The target is a molybdopterin-binding protein from Eggerthellaceae, or possibly one domain of it.

Target sequence: MKAPYVGRTGEPLVFEGYASDFDRRITAIQLSLDQGEHWTTYPVEHADADRWVYWHFAYTPREAGAYRLKVRAVNDEGACSPSPAVHAFEVLD

The starting design is a 92-residue minibinder: QSLKEKLENYPDEPLKEGDRWSIAERTSNKKLEKLGEFSASTDRDLAKDKIAQAEQEKLIQSAIDSKNYTLLKKLLKLGKKNGVDYTEKFLQ

Modelled complex:
């Protein structure tokens, strides 16, 4: 569990992390802002087995409120990590 | 039998499903001059990221504490491939 992150409308918030599935390669990182209803897929170039994939996401919210960013990884067999990382954050005006 | 000797003789087995996937994450206070949406890289040097190293050490210690030697072997291999050899710190 991470401490809450607080931002403001119109200002970028940055999320970053690492992903690995050990001897299976990571081929994409997927993000959702709607509780997992829709996932945006970002392909990962040149990942190898046993290699960390560093990812970085900047998001500029346009409305105040409570948000949750979900992050998961996709491996070279097409499987998705079963427990997405969740970044809760709040946006102030 | 030392932990090092035990691991050297421990069979190579697939990870249990619940032990797969290593995902570390954090928020950043850095401001960006231009908003990039998303980027990913395999070029980040783990040896220069102390926060990421601390997270890996917690995973390694937890595997040791739980005697999960299959996961421990995979975590040590992962570290070596990414430029940090945890063997010396954890397997004396």
């Amino acid at each position: 569990m991470k401490a809450p992150y607080v931002g403001r409308t119109g200002e970028p918030l940055v999320f970053e992390g690492y992903a690995s599935d050990f001897d299976r390669r990571i081929t994409a990182i997927q993000l959702s802002l709607d509780q997992g209803e829709h996932w945006t897929t970002y392909p990962v170039e040149h990942a190898d087995a046993d290699r960390w994939v560093y990812w970085h996401f900047a998001y500029t919210p346009r409305e105040a409120g409570a948000y949750r960013l979900k992050v998961r990884a996709v491996n070279d067999e097409g499987a998705c990590s079963p427990s997405p990382a969740v970044h809760a954050f709040e946006v102030l005006d | 039998q030392s932990l090092k000797e035990k691991l050297e003789n421990y069979p190579d087995e697939p990870l249990k499903e619940g032990d797969r996937w290593s995902i570390a994450e954090r928020t950043s206070n850095k401001k960006l001059e231009k908003l990039g949406e998303f980027s990913a890289s395999t070029d980040r040097d783990l040896a220069k990221d102390k926060i990421a190293q601390a997270e890996q050490e917690k995973l390694i210690q937890s595997a040791i504490d739980s005697k999960n030697y299959t996961l421990l072997k995979k975590l040590l291999k992962l570290g070596k491939k990414n430029g940090v050899d945890y063997t010396e710190k954890f397997l004396q």

The site spans the target's strands around V14–S20 and V53–A58, a neighboring surface that includes V71, A85 and H87, and loops bearing F22 and W52. The binder meets it with two strands, several loops and its second and third helices. All structures and binding effects here are computed, not measured. Each mutant is made from the best design so far, called the template.

## Mutant 1: T27D, T42Q, A52I

Binder T27 touches target Y5, loop residue T42 meets target A47 and R51, and helical A52 rests on target Y18. With T27D, T42Q and A52I, would the complex be more or less stable?

It is predicted to be about equally stable, so the template stays. D27 forms a salt bridge with target K2, Q42 hydrogen-bonds to the backbone of target D48 and R51, and I52 adds target Y54. Binder R44 loses target Y18, which may offset these gains.

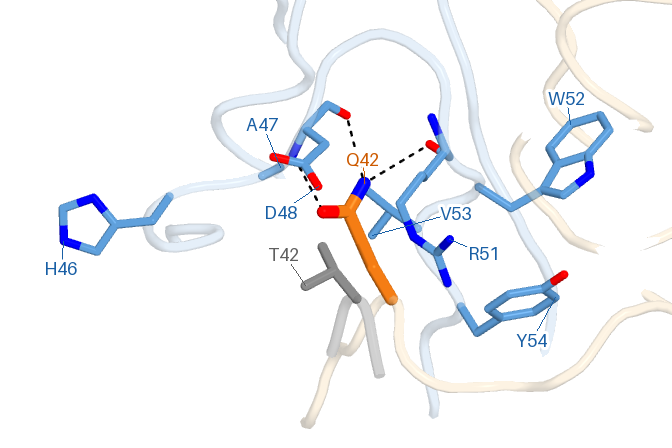
T42Q, with the old side chain gray, the new one orange, and target residues including A47, D48 and R51 blue. Throughout, dashed lines are the polar contacts of just the one model drawn; some don't hold up in repeat predictions, and the text doesn't count them.

## Mutant 2: A24G, R44L, N82G

Binder A24 and R44 both contact target Y18, while binder N82 hydrogen-bonds to the backbone of target D50 and W52. What would you expect from A24G, R44L and N82G?

Expect roughly unchanged binding, and the same template. G24 keeps its backbone bond to target Y18, L44 touches only target Y54, and G82 just grazes target R51. The lost side-chain hydrogen bonds may be worth little in competition with water.

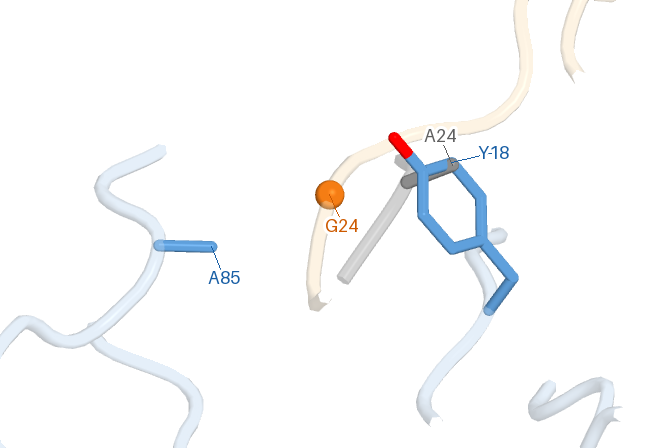
A24G beside target Y18 and A85.

## Mutant 3: S22I

S22, in the binder's first strand, pairs with the backbone of target S20 and touches target F22. Which binds more tightly, S22I or the template?

The mutant does, by a large predicted margin, and it becomes the template. I22 keeps the pairing and lies against target Y18, F22 and W52. Replacing a small polar group with a branched hydrocarbon probably buries these rings better, and isoleucine also suits a strand.

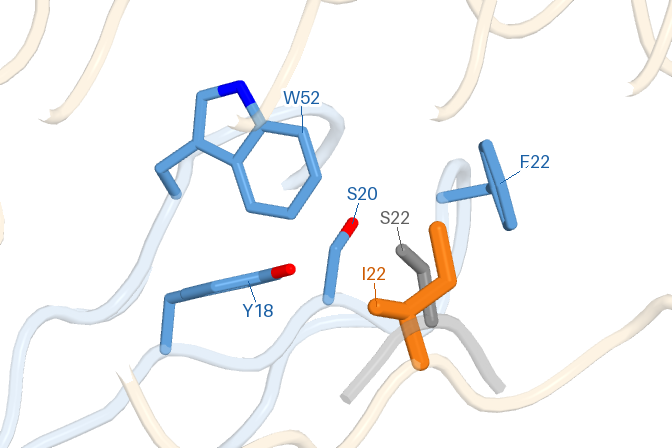
S22I among target Y18, S20, F22 and W52.

## Mutant 4: T27P

Binder T27 ends the first strand and has no lasting target contact in this template. Is T27P predicted to strengthen or weaken binding?

Neither: predicted binding stays about the same, and threonine remains. P27 reaches target Y5 and H87, while binder E25 loses a salt bridge to target K2, perhaps an even trade.

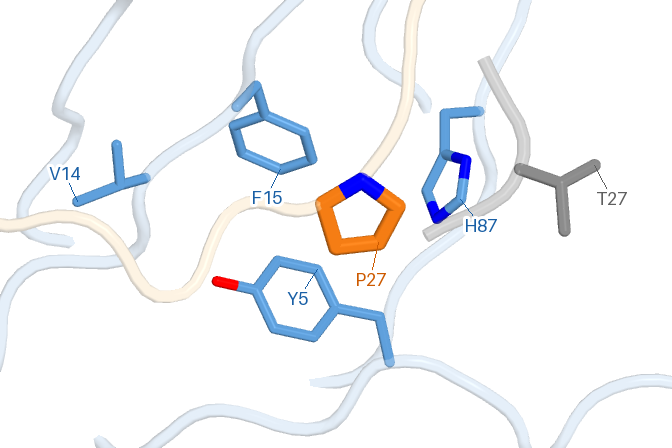
T27P near target Y5, F15 and H87, with the old binder laid onto the new pose.

## Mutant 5: A24M, L46F, K81R

In the binder, strand residue A24 touches target Y18, loop residue L46 target Y54, and helical K81 target D50. If your budget covers only improvements, does A24M with L46F and K81R qualify?

It qualifies: predicted binding rises, and all three are carried forward. M24 and F46 each contact target Y18 and W52, while R81 stays on target D50. Fuller nonpolar cover of those rings is a plausible cause, though no single substitution can be credited.

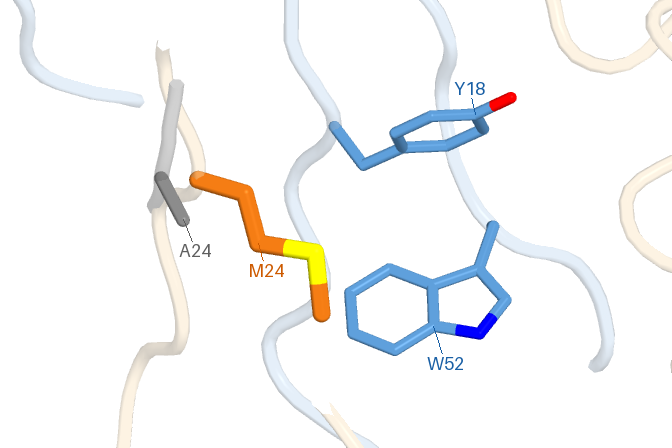
A24M with target Y18 and W52.

## Mutant 6: W21F

Binder loop residue W21 lies against target D21, A73, N75 and A79–P82. What is the impact of W21F on binding strength?

Computed binding strength decreases, so the template keeps tryptophan. F21 touches the same target residues, so its contacts do not explain the drop. Farther away, binder A40 and S41 lose contact with target E45.

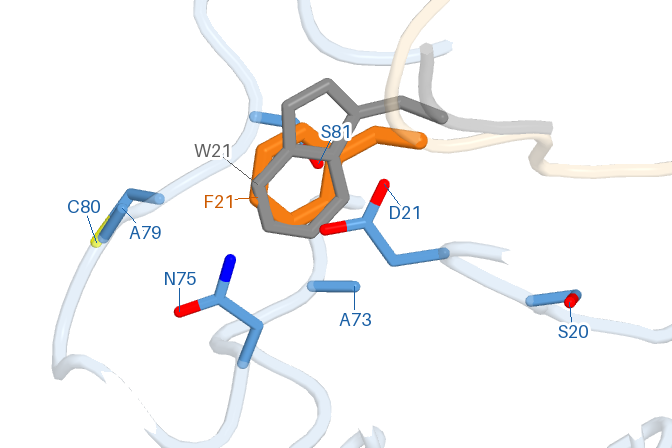
W21F near target D21, A73, N75 and S81.

## Mutant 7: E25V

E25, in the binder's first strand, touches target W55 and hydrogen-bonds to target H87. Would E25V make the complex more or less stable?

Far less stable, by prediction, and the mutant is set aside. V25 makes no lasting contact, and the binder shifts, losing the salt bridge from its R20 to target D21. The glutamate may help hold this particular template in place.

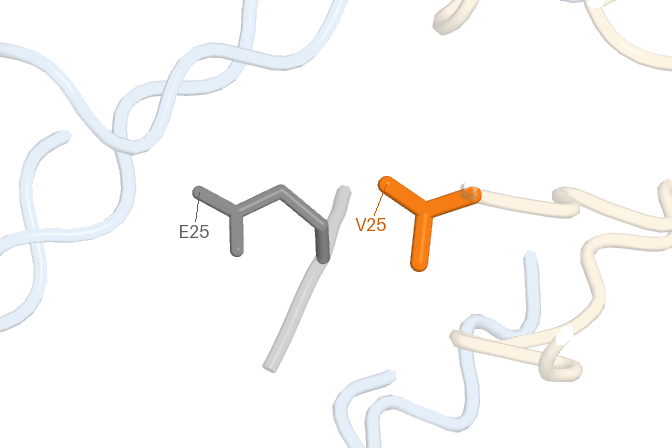
E25V, with the old binder laid onto the new pose and no target residue close enough to draw.

## Mutant 8: M24I

Binder M24 spans target Y18 and W52. What would you expect if M24I were applied?

Expect weaker binding, so methionine stays. I24 retains the backbone bond to target Y18 and the contact with W52, but no longer lies against Y18. A shorter side chain that branches near the backbone probably cannot cover both rings.

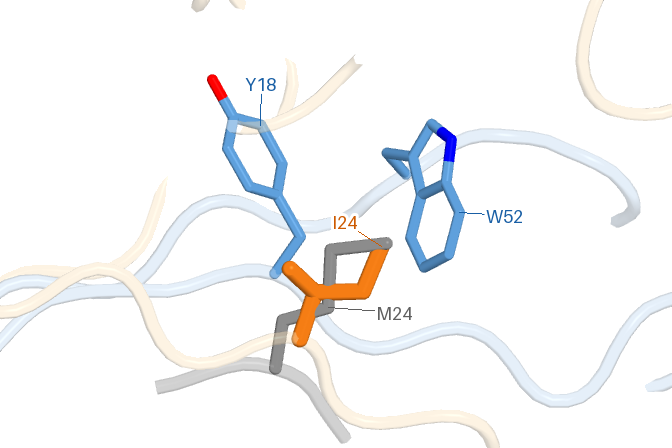
M24I beside target Y18 and W52.

## Mutant 9: W21F, T27R, L78F

Binder W21 sits by target A73, N75 and A79–P82. The binder's T27 now touches target Y5, F15 and H87, and its helical L78 meets target S20, F22 and W52. Which binds more tightly, the template or the mutant with W21F, T27R and L78F?

The template is predicted to, and it is kept. F21 trades target P82 for I26, R27 retains only target Y5, and F78 adds target D50 and R51. W21F is unfavorable alone on this template and may account for some of the loss.

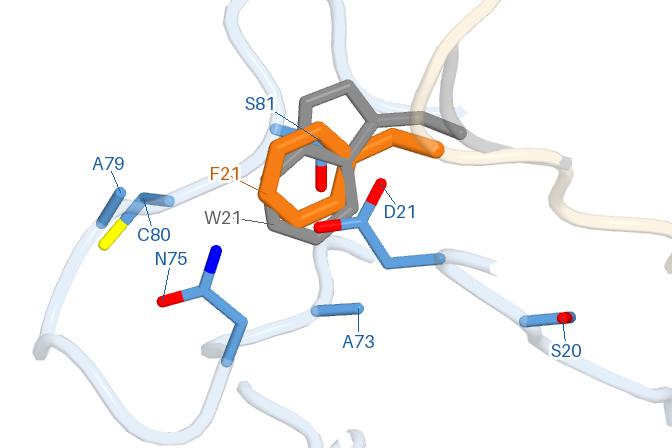
W21F with target D21, N75, A79 and C80.

## Mutant 10: L75M

L75, in the binder's third helix, rests on target F22. Is L75M predicted to strengthen or weaken binding?

Neither, as predicted binding holds about level, and leucine stays. M75 keeps target F22 and also reaches W52. Other binder residues already cover that tryptophan, so there may be little left to bury.

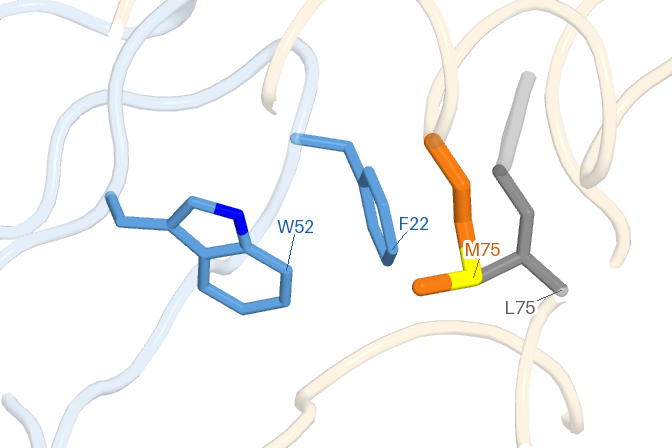
L75M near target F22 and W52.

## Mutant 11: L15A, E37I, S39N

Binder loop residue L15 touches target F22, while binder E37 and S39 pair with the backbone of target A58 and H56. On a budget for improvements only, does L15A with E37I and S39N qualify?

It does not, because predicted binding is flat. A15 only brushes target F22, I37 loses the backbone bond, and N39 keeps its pairing while leaning on target H56. The weakened contacts come from binder loops and may contribute little.

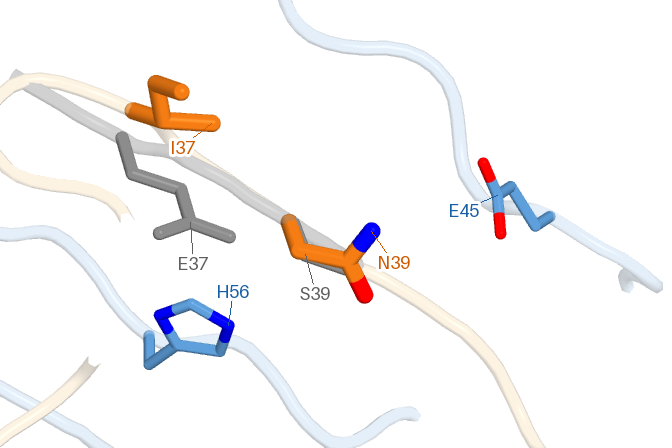
S39N and E37I with target E45 and H56.

## Mutant 12: W21F, E25V, T27P

Binder W21 lies along target A79–P82, binder E25 meets target W55 and H87, and binder T27 touches target Y5, F15 and H87. How do W21F, E25V and T27P together affect binding strength?

Predicted binding strength increases, and this mutant becomes the template. F21 gains target I26 while losing A79 and P82, V25 nestles among target W55, V71, A85 and H87, and P27 contacts target Y5 and H87.

Singly, W21F and E25V are unfavorable, and T27P is neutral on an earlier template, so the effects appear to depend on one another. Perhaps proline restrains the strand's end so that valine can settle into a largely nonpolar patch, but no mutant isolates that pair.

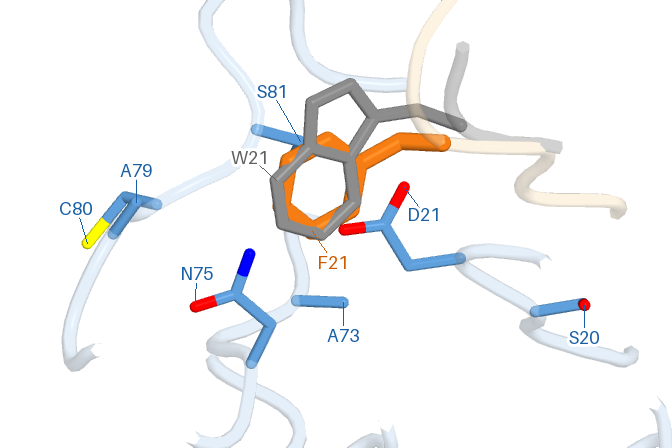
W21F beside target D21, A73, C80 and S81.

## Mutant 13: F21L, L35H, R81H

Binder F21 sits by target I26, A73 and N75, binder L35 touches target H56, and binder R81 meets target D50. With F21L, L35H and R81H, would the complex be more or less stable?

The modelled complex is about equally stable, and the template stands. L21 occupies much the same spot and adds a backbone bond to target S81, H35 loses steady contact, and H81 adds a backbone bond to target R51. Gains and losses may cancel.

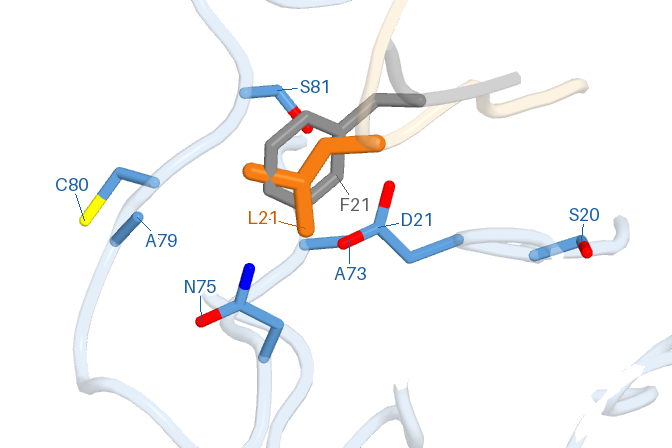
F21L among target D21, A73, N75 and S81.

## Mutant 14: F38Y

F38, in the binder's second strand, contacts target I29, Y42 and W55. What would you expect from F38Y?

Expect much the same binding, with phenylalanine retained. Y38 keeps target Y42 and exchanges I29 and W55 for F57. Either ring seems able to find nonpolar partners here.

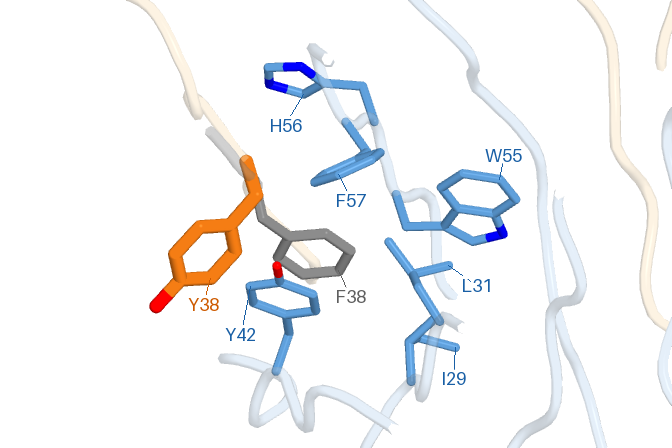
F38Y with target I29, Y42, W55 and F57.

## Mutant 15: F46Y

Binder loop residue F46 covers target Y18 and W52. Which binds more tightly, F46Y or the template?

They look equivalent in the prediction, so the template is unchanged. Y46 touches the same residues, suggesting that the ring does the work and the hydroxyl adds little.

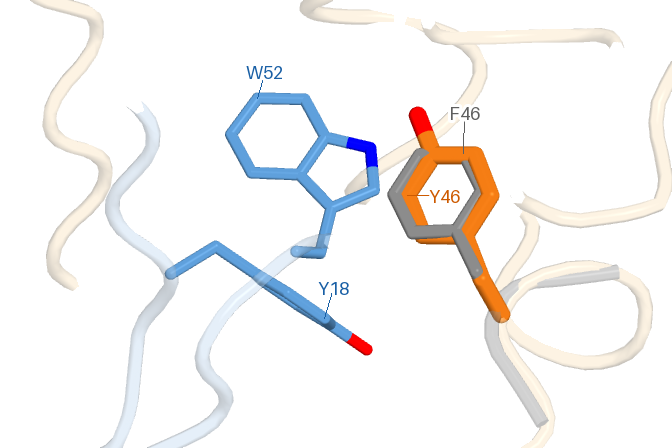
F46Y beside target Y18 and W52.

## Mutant 16: S28R

Binder S28, just past the first strand, pairs with the backbone of target V14 and touches target F15 and E16. Does S28R earn a place in a budget reserved for improvements?

No, computed binding is flat. R28 keeps the pairing and forms a salt bridge with target E16, but binder K30 loses its own bridge to that glutamate. One charge pair probably just replaces another.

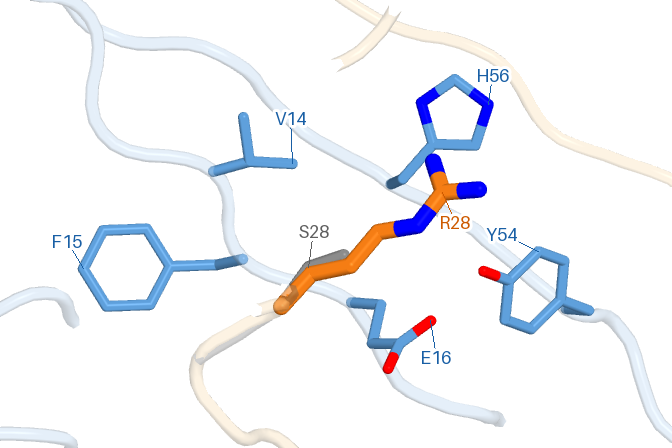
S28R near target V14, F15 and E16.

## Mutant 17: L75Y

Binder L75 leans on target F22 from the third helix. What does L75Y do to binding strength?

Predicted strength is essentially unaffected, and leucine remains. Y75 contacts target F22 while binder L71 loses it, so the larger ring may simply take over its neighbor's share.

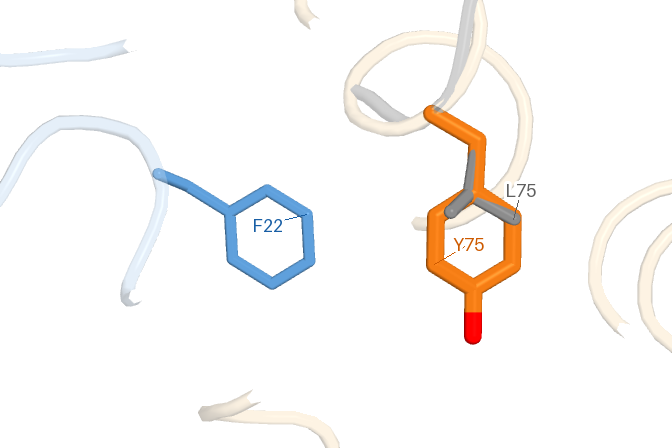
L75Y with target F22.

## Mutant 18: V25Y, K74N, L78F

Binder V25 sits among target W55, V71, A85 and H87. Binder K74 and L78 both touch target F22, with L78 also meeting target S20, D50 and W52. Would V25Y, K74N and L78F make the complex more or less stable?

It is predicted to be far less stable, so the template stays. Y25 adds target V86 and a hydrogen bond to the backbone of target L69, N74 keeps target F22, and F78 adds target R51. Meanwhile, binder E17 and R20 lose salt bridges to target R24 and D23. The bulkier rings may strain the fit, though the blame cannot be assigned to one substitution.

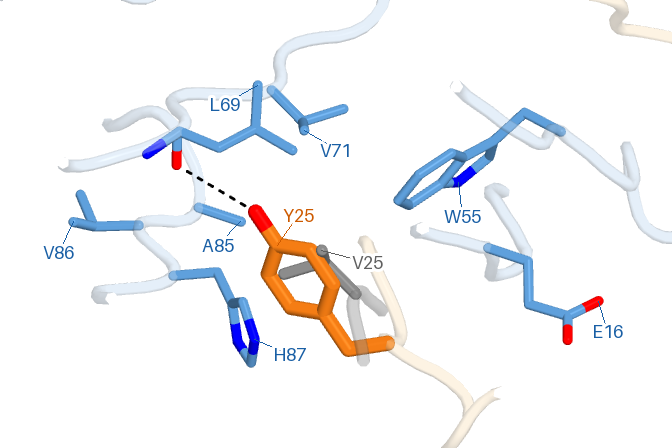
V25Y among target W55, L69, V71, A85 and H87.

## Mutant 19: M24F, P27G, R81N

Binder M24 spans target Y18 and W52, binder P27 touches target Y5 and H87, and binder R81 meets target D50. What would you expect from M24F, P27G and R81N?

Expect roughly unchanged binding, which leaves the template in place. F24 still covers both rings, G27 exchanges side-chain contacts for a backbone bond to target H87, and N81 hydrogen-bonds to target D50 and R51. Phenylalanine may offer the reach that isoleucine lacks at binder position 24.

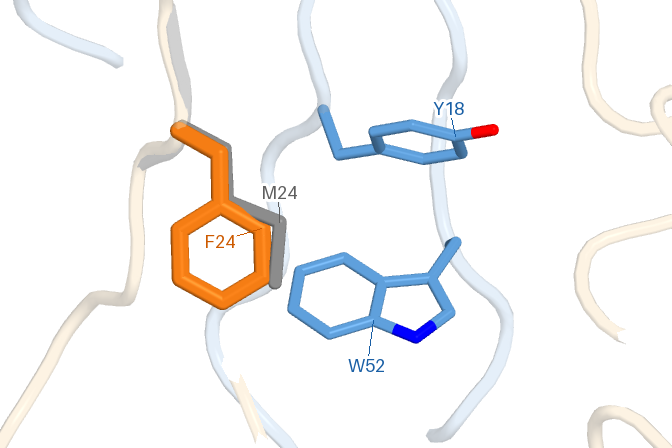
M24F beside target Y18 and W52.

## What the target wants

The best design is mutant 12, which carries W21F, S22I, A24M, E25V, T27P, L46F and K81R. It is predicted to bind far better than the start, and its interface is modelled with confidence.

Final sequence: QSLKEKLENYPDEPLKEGDRFIIMVRPSNKKLEKLGEFSASTDRDFAKDKIAQAEQEKLIQSAIDSKNYTLLKKLLKLGKRNGVDYTEKFLQ

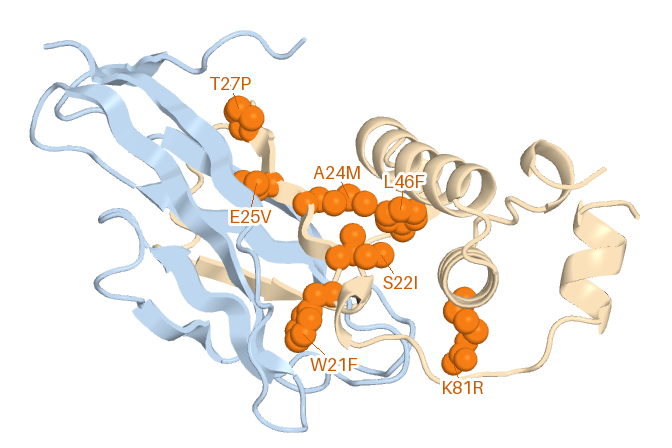
The whole final complex, with the target pale blue, the binder pale orange, and side chains that differ from the start as orange spheres.

The predictions favor a binder that pairs its backbone with both target strands, through binder positions 22, 24, 26 and 28 on one side and 37, 39 and 41 on the other. On that frame, they favor nonpolar cover for target Y18, F22 and W52. Isoleucine at binder position 22 has the clearest support. Binder position 24 does best with a side chain that reaches both target Y18 and W52, such as methionine, while 38 and 46 accept phenylalanine or tyrosine and 75 tolerates several large side chains.

Binder F21, V25 and P27 are favored as a set, with valine facing target W55, V71, A85 and H87. The predictions argue against introducing F21 or V25 alone, against isoleucine at 24, and against the combination of binder Y25, N74 and F78. Both mutants with F78 fare worse, although it is never tested alone. Extra salt bridges or hydrogen bonds bring little predicted benefit when existing ones are lost in exchange.